# Designing a minibinder for a DUF192 protein

The target is a DUF192 domain-containing protein from Paenibacillaceae.

Target sequence: MMLINRKTGKVLANDVRMARTFWSRFRGLMFTSEFRTGTALHIQPCQSIHTFFMRYSIDVLYLDSNLRVIAVEENVKPGKFGRIHSKASSVIELPIGKVYETKTEIGQEVQFHIHQI

Starting binder: MSEKARIRKLRFKDRNGNDSVLLVIIRGGEYYLAILPEDKAEAIIEKKPEDLLKYATRAESKEELIDALRELLKLEEIPEDLKEKIREVIKELE

In silico complex, binder last:
């Protein structure tokens, strides 16, 4: 599954992982040593993040139910917790720099593309 | 909290030496898990404990919460004194 910025046409991720179970939503990317290039984590439902027990920095997109970016946090370092975004229904966690590389901004929409049949 | 809520604060130091808490919250038959810096958790508890839930992940069942606590016990990154406290909470929930 790919994630694309609909406004800029740029690819945010080629391999989107889903966190929808309790453990996966709580764990997020904790206890991992690296965030593989081209990967993203989609956490749903989610209104805030923490980077506790993480070993690397990340970029974060907060999305409403229409997949519109309502907030962006770049270069979130380990051992932090984010603000509550009450309008968010989900979060995308990305390798550091992807928000800048794709020119992703508040108000833009993202789109999932399924690589099946 | 206006309803009978149970909050278990499991204090620990992380590898960076920061004082943190693992929060196990039970309210209205719902189960929650959170990690916060200790000073932030204490400030929220003093002012408006309900706001802790904004930082928590909600479990669909007691069994999901117990399973997550058991996953934490498997991790080398978790200090042994925190693991002992986690085991105590698991016993209380079972």
């Amino acid at each position: 599954m790919m994630l694309i910025n609909r406004k800029t046409g740029k690819v945010l991720a080629n391999d989107v992982r889903m966190a929808r179970t309790f453990w996966s939503r709580f764990r997020g990317l904790m206890f991992t040593s690296e965030f593989r290039t081209g990967t993203a984590l989609h956490i749903q439902p989610c209104q805030s993040i923490h980077t506790f027990f993480m070993r690397y920095s990340i970029d974060v997109l907060y999305l409403d139910s229409n997949l519109r970016v309502i907030a962006v946090e770049e270069n979130v370092k380990p051992g932090k917790f984010g603000r509550i975004h009450s309008k968010a229904s989900s979060v995308i966690e990305l390798p550091i720099g992807k928000v800048y590389e794709t020119k992703t901004e508040i108000g833009q929409e993202v789109q999932f593309h399924i690589h099946q049949i | 909290m206006s309803e009978k809520a149970r909050i278990r604060k499991l204090r620990f130091k992380d590898r960076n030496g920061n004082d943190s808490v693992l929060l196990v919250i039970i309210r209205g038959g719902e189960y929650y898990l959170a990690i916060l810096p200790e000073d932030k958790a204490e400030a929220i508890i003093e002012k408006k404990p309900e706001d802790l839930l904004k930082y928590a992940t909600r479990a669909e069942s007691k069994e999901e919460l117990i399973d997550a606590l058991r996953e934490l016990l498997k991790l080398e990154e978790i200090p042994e004194d925190l693991k002992e406290k986690i085991r105590e909470v698991i016993k209380e929930l079972e």

Every structure and binding verdict here comes from computation, not experiment.

## Helix 2 and the adjoining loop

Step 1. Binder Y55, in helix 2, rests against target F81. Is the binder improved by Y55->R?

Prediction: It appears so, and this design becomes the incumbent, the best so far. Arginine keeps F81, adds target I84 and hydrogen-bonds to the target's G82 backbone. Binder I44 also reaches F81, while I35 and P37 give up contacts. A long, flexible stem with a polar tip probably suits this partly greasy site.

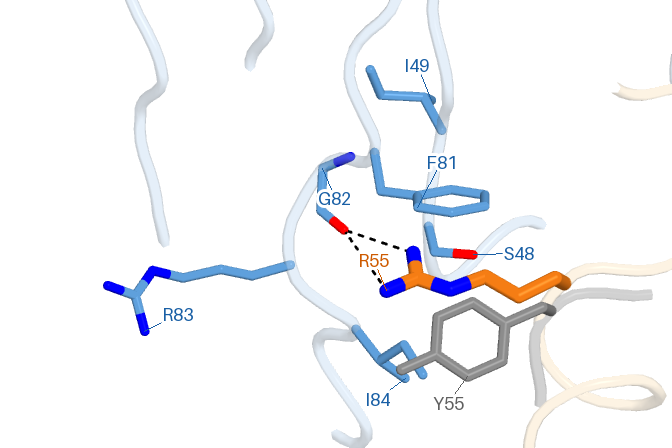
Y55->R near target F81, G82 and I84, with the old side chain gray, the new one orange and target residues blue. The close-ups each come from a single predicted structure, whose polar contacts are dashed; only those that persist from model to model count as bonds in the text.

Step 2. The backbone of binder loop residue R58 hydrogen-bonds to target R25, A68 in helix 3 touches target F22 and W23, and V89 in helix 4 has no steady contact. Does the R58->K + A68->G + V89->A variant retain less affinity than the incumbent?

Prediction: No, it holds more, and all three replacements carry forward. Lysine preserves the backbone bond, glycine only grazes F22 and W23, and A89 stays off the interface. These contacts do not explain the gain.

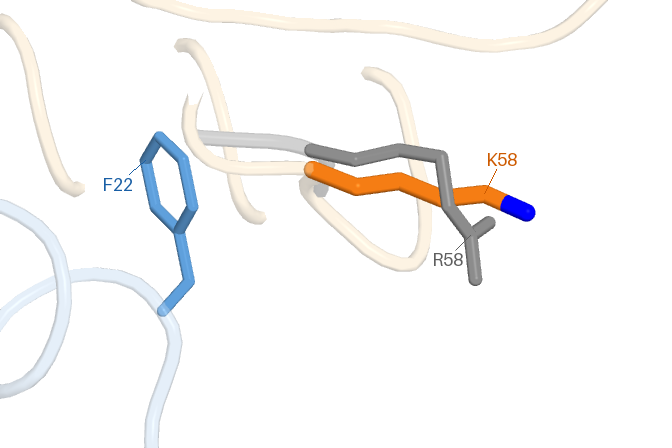
R58->K, with target F22.

Step 3. Binder P37 in strand 3 meets target F52, and K54 in helix 2 touches target I84 while its backbone bonds to target S48. Binder A59 lies against target F22, which G68 grazes. Is it correct to say that P37->M + K54->R + A59->G + G68->P outperforms the incumbent?

Prediction: No, it falls far short. No reliable bound arrangement emerges. Proline may disrupt helix 3 and glycine may loosen the loop, but neither is tested alone.

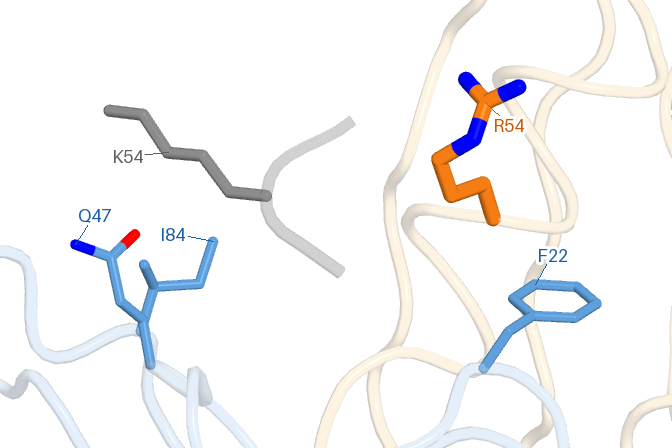
K54->R, overlaid on the earlier pose, with target F22, Q47 and I84.

Step 4. Binder loop residue R15 sits near the target's like-charged R55, A34 in strand 3 brushes target F26, and K58 bonds to target R25. Suppose R15->L + A34->G + K58->M were present. Would this be a poorer binder?

Prediction: Yes, a poorer one. L15 removes the charge pairing and meets target F53, M58 keeps the backbone bond, and G34 still brushes F26. The contacts show no obvious harm; glycine may destabilize the strand.

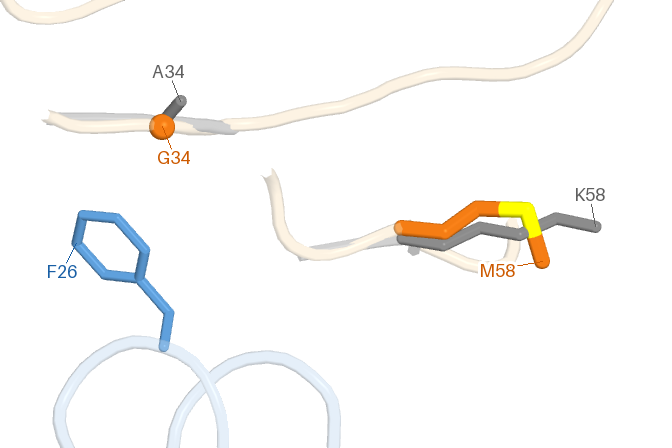
K58->M and A34->G, with target F26.

## The strands and helix 3

Step 5. Binder I35, in strand 3, contacts target F26, M30 and F53, and K54 engages target S48 and I84. Strand residues K9 and Y31 have no steady target contact. Does K9->R + Y31->L + I35->M + K54->R weaken binding?

Prediction: No, it strengthens it, and this becomes the incumbent. M35 trades target M30 for F31, R54 keeps the lysine's contacts, and R9 and L31 stay off the interface. Flexible methionine may fit well among the aromatic rings, though the credit belongs to the group.

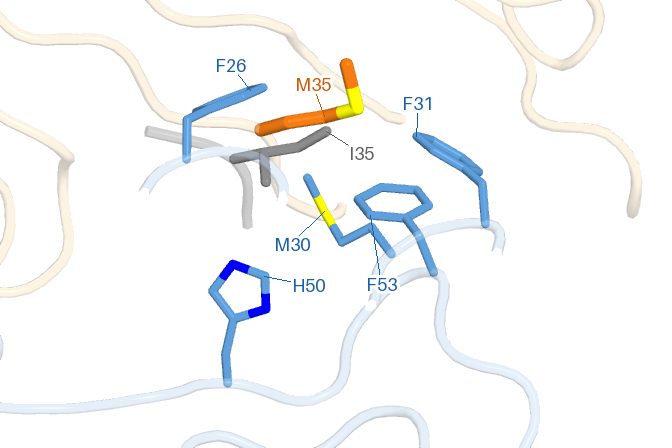
I35->M among target F26, M30, F31 and F53.

Step 6. Binder F12 in strand 1 touches target F53, P37 touches target F52, and L72 in helix 3 lies against target W23 and F26. Is the binder improved by F12->N + P37->N + L72->H?

Prediction: It appears not; binding worsens sharply. N12 hardly reaches F53, and H72 loses F26. N37 adds target F81 and a hydrogen bond to the target's G79 backbone, but that probably cannot repay the loss of hydrophobic cover.

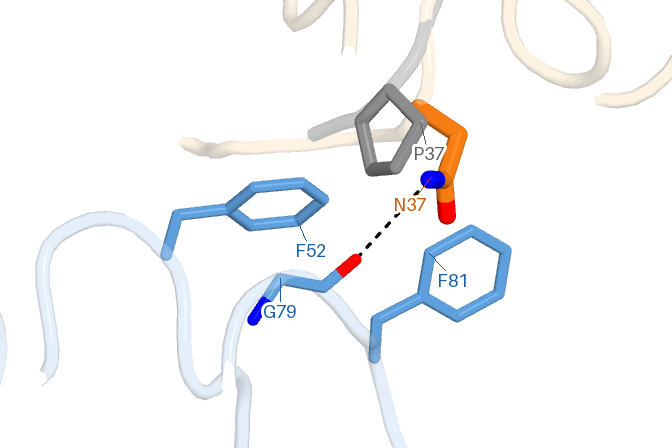
P37->N, with the old binder overlaid on the new pose, beside target F52, G79 and F81.

Step 7. Binder D14 in strand 1 skims target F53, M35 contacts target F26, F31 and F53, and E64 in helix 3 meets target F22. Does D14->Y + M35->W + E64->M retain less affinity than the incumbent?

Prediction: Yes, it retains less. Y14 settles on F53 and W35 exchanges F31 for target H50 and F52, while M64 nearly leaves F22. Binder L36 and K40 lose F52, suggesting that the added bulk displaces useful packing.

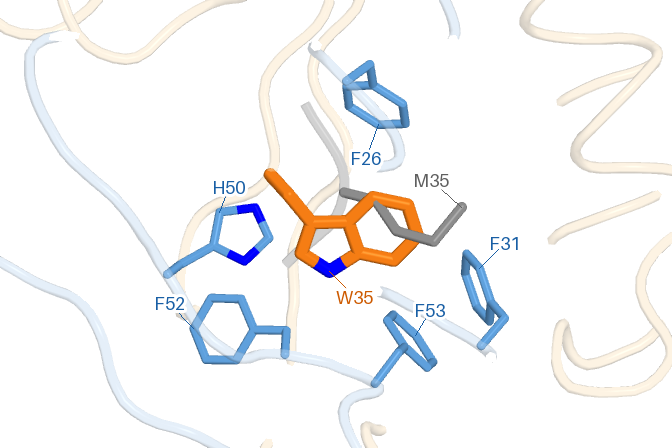
M35->W among target F26, F31, H50, F52 and F53.

Step 8. Binder I44 in helix 1 touches target F81, A59 touches target F22, L72 meets target W23 and F26, and loop residue I78 meets target F31. Does I44->S + A59->I + L72->M + I78->F outperform the incumbent?

Prediction: No, it underperforms badly. S44 almost loses F81, although I59 and M72 keep their partners and F78 adds W23. Binder L65 leaves F22, L75 leaves F31, and R54 loses its bond to target S48. The larger side chains may push the surfaces apart.

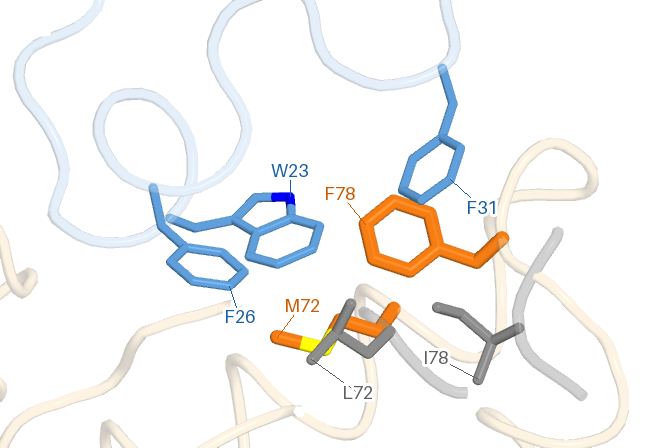
L72->M and I78->F, with target W23, F26 and F31.

## Around target F81 and I84

Step 9. Binder R55 lies across target F81 and I84 and bonds to the target's G82 backbone. Binder E64 touches target F22, and loop residue E77 touches target F31. With R55->E + E64->R + E77->Q, would this be a poorer binder?

Prediction: Yes, a much poorer one. E55 retains only F81, R64 scarcely meets F22, and Q77 keeps F31. Binder E60 gains a salt bridge to target R25, to no net benefit. Glutamate cannot donate the G82 bond and covers less hydrophobic surface, which may contribute.

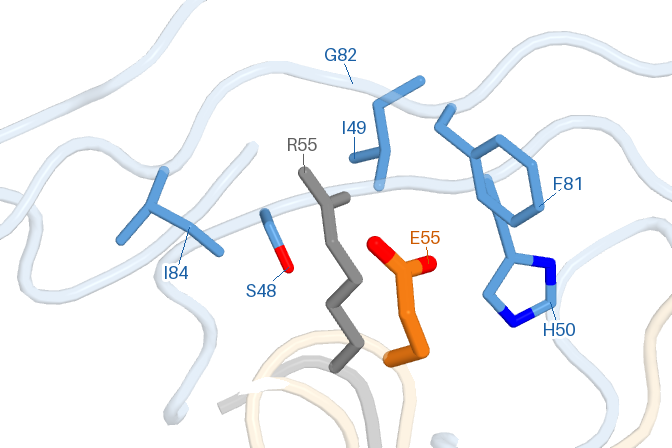
R55->E near target F81, G82 and I84.

Step 10. Binder D51, in helix 2, shares target I84 with binder R55, while binder R15 sits near the target's R55. Does R15->K + D51->E + R55->H weaken binding?

Prediction: Yes, it does. K15 leaves the like charges close, E51 only grazes I84, and H55 keeps target F81 and I84 without the G82 bond. A looser fit around I84 is one possible cause.

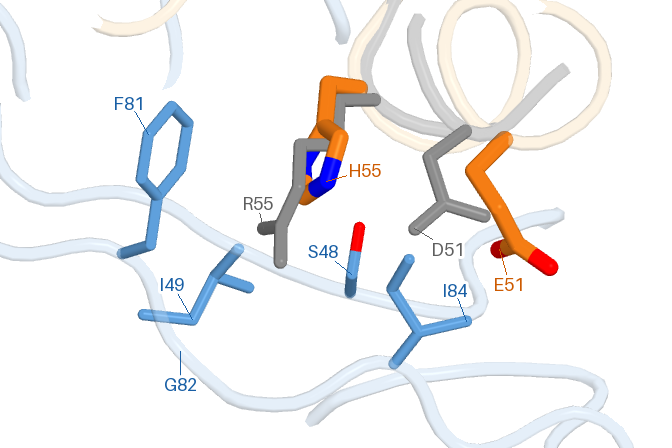
R55->H and D51->E, with target F81, G82 and I84.

Step 11. Binder S20, in strand 2, touches target F53. Is the binder improved by S20->Q?

Prediction: It appears not; little changes, and the incumbent stays. Glutamine keeps F53, and binder M35 picks up target M30. This position seems to accept either a short or a longer polar side chain.

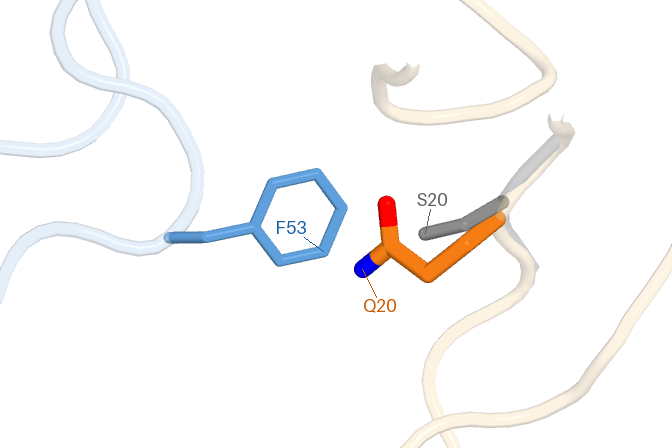
S20->Q beside target F53.

Step 12. Binder R15 neighbors the target's R55, A34 brushes target F26, and binder R55 engages target F81, G82 and I84. Does R15->K + A34->L + R55->I retain less affinity than the incumbent?

Prediction: No, it retains about the same and is not adopted. K15 remains near the like charge, and L34 skims F26 and target H50. I55 covers F81 and I84 without a hydrogen bond, so hydrophobic packing may substitute for that bond, unless the other replacements are compensating.

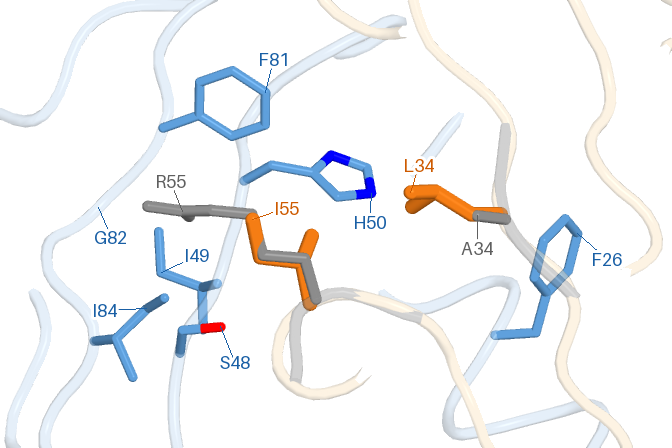
R55->I and A34->L, with target F26, H50, F81 and I84.

Step 13. Binder D51 and R54 both touch target I84, and E71 in helix 3 touches target W23. Does D51->S + R54->M + E71->T outperform the incumbent?

Prediction: No, it underperforms. M54 keeps I84 and its backbone bond to target S48, adding target Q47 and S86, and T71 keeps W23. However, S51 nearly loses I84 and binder M35 leaves target F31, losses that may outweigh the additions.

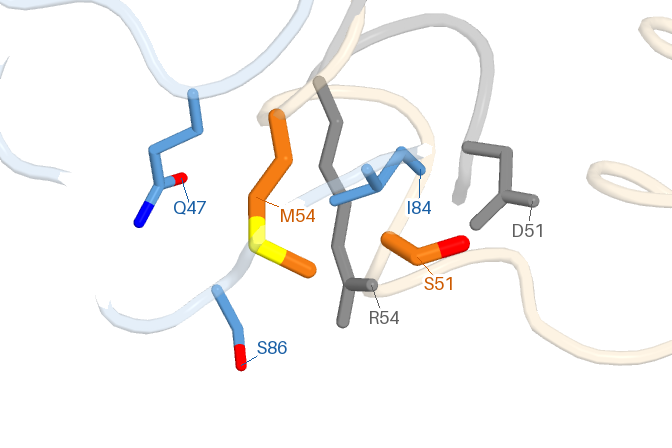
R54->M and D51->S, with target Q47, I84 and S86.

Step 14. Binder R55 engages target F81, G82 and I84, A59 sits against target F22, and E77 meets target F31. Suppose R55->K + A59->V + E77->I were present. Would binding suffer?

Prediction: Yes, severely. All three keep their partners, and K55 even adds a hydrogen bond to target S48. Elsewhere, binder S20, M35 and L36 lose target F53, F31 and F52, respectively. Branched valine may shift the binder by crowding F22, though this step cannot isolate that.

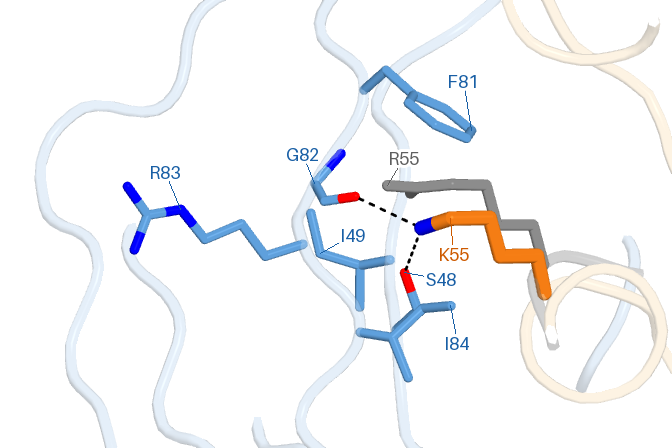
R55->K near target S48, F81, G82 and I84.

## The target's helical face and loops

Step 15. Binder L33, in strand 3, rests on target F22 and F26. Does L33->V weaken binding?

Prediction: Yes, it does. Valine touches the same rings, but being shorter it probably fills the space beside them less snugly. Keeping the same partners does not guarantee the same fit.

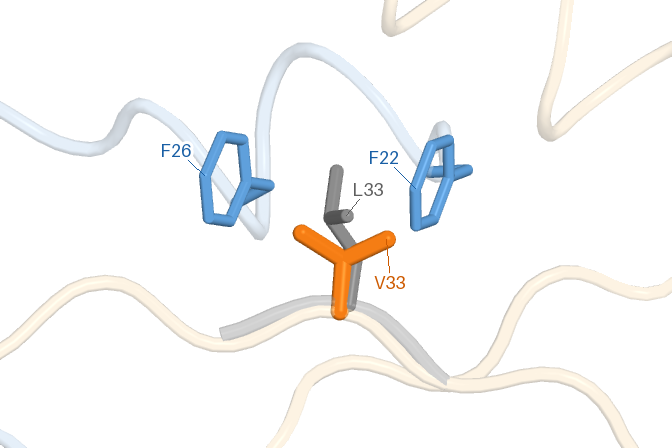
L33->V beside target F22 and F26.

Step 16. Binder R15 lies near the target's R55, binder R54 engages target S48 and I84, and binder R55 engages target F81, G82 and I84. Is the binder improved by R15->K + R54->K + R55->E?

Prediction: It appears not; binding worsens. The lysines preserve the old contacts, but E55 loses the G82 bond and only skims S48, F81 and I84. Binder D51 also leaves I84. As in step 9, glutamate seems poorly matched to this patch.

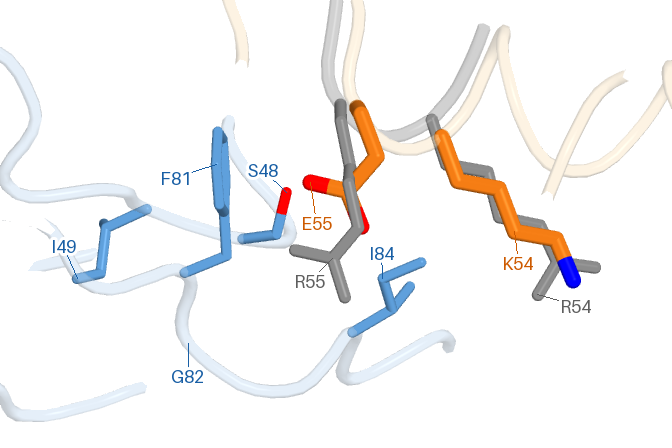
R55->E and R54->K, with target S48, F81, G82 and I84.

Step 17. Binder D14 skims target F53, L22 in strand 2 touches target F26, and D51 touches target I84. Does D14->N + L22->Q + D51->Q retain less affinity than the incumbent?

Prediction: No, about the same, so the incumbent stays. Q51 keeps I84, while N14 and Q22 make no steady contact. Binder L23 now meets F26 and V21 meets target F52, so neighbors may make up for the losses.

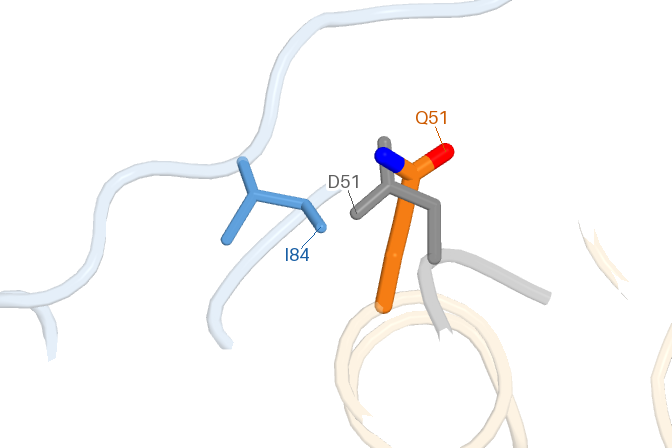
D51->Q beside target I84.

Step 18. Binder A59, in the loop before helix 3, lies against target F22. Does A59->Y outperform the incumbent?

Prediction: No, it does far worse, with no dependable bound arrangement. This lone replacement suggests there is no room for a large ring here, consistent with the poor showing of the valine and isoleucine variants.

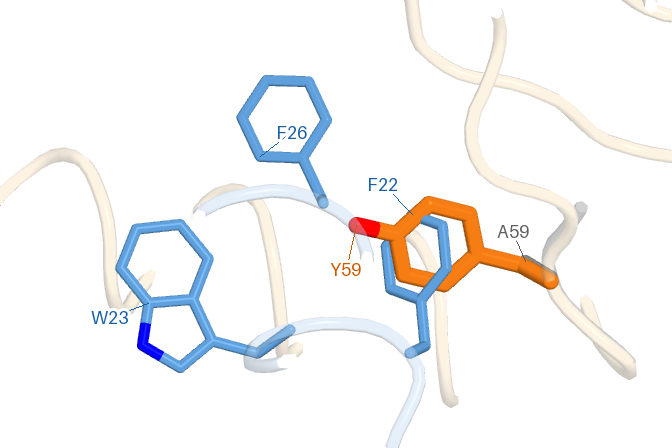
A59->Y, overlaid on the earlier pose, with target F22, W23 and F26.

## What the target wants

The best design comes from step 5 and carries K9->R + Y31->L + I35->M + K54->R + Y55->R + R58->K + A68->G + V89->A. It is predicted to bind far better than the start, with a confidently modelled interface.

Final binder: MSEKARIRRLRFKDRNGNDSVLLVIIRGGELYLAMLPEDKAEAIIEKKPEDLLRRATKAESKEELIDGLRELLKLEEIPEDLKEKIREAIKELE

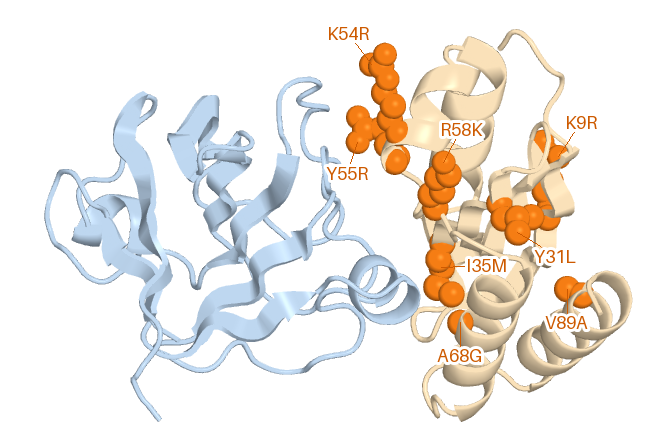
The final complex, with the target pale blue, the binder pale orange and side chains that differ from the start as orange spheres.

The predictions favor well-fitted hydrophobic cover for the target's aromatic residues. Binder L33, A59, L65 and L72 cover the helical face formed by target F22, W23 and F26. Binder M35, L75 and I78 meet target F31, while F12, L36 and P37 meet target F52 or F53. Leucine is preferred to valine at 33. Alanine is favored at 59, where every variant with a larger or smaller residue fares far worse, though only tyrosine is tested alone.

At target F81 and I84, the predictions favor binder I44 together with a residue at 55 that covers both. Arginine does so and also bonds to the target's G82 backbone, and isoleucine may serve too. Binder positions 54 and 58 hydrogen-bond through their backbones, so those bonds depend little on the side chain.

On evidence from combined replacements, the predictions disfavor glutamate at 55, tryptophan at 35, proline at 68, and polar substitutes for F12, I44 or L72. Extra contacts are not expected to help when they cost the existing fit.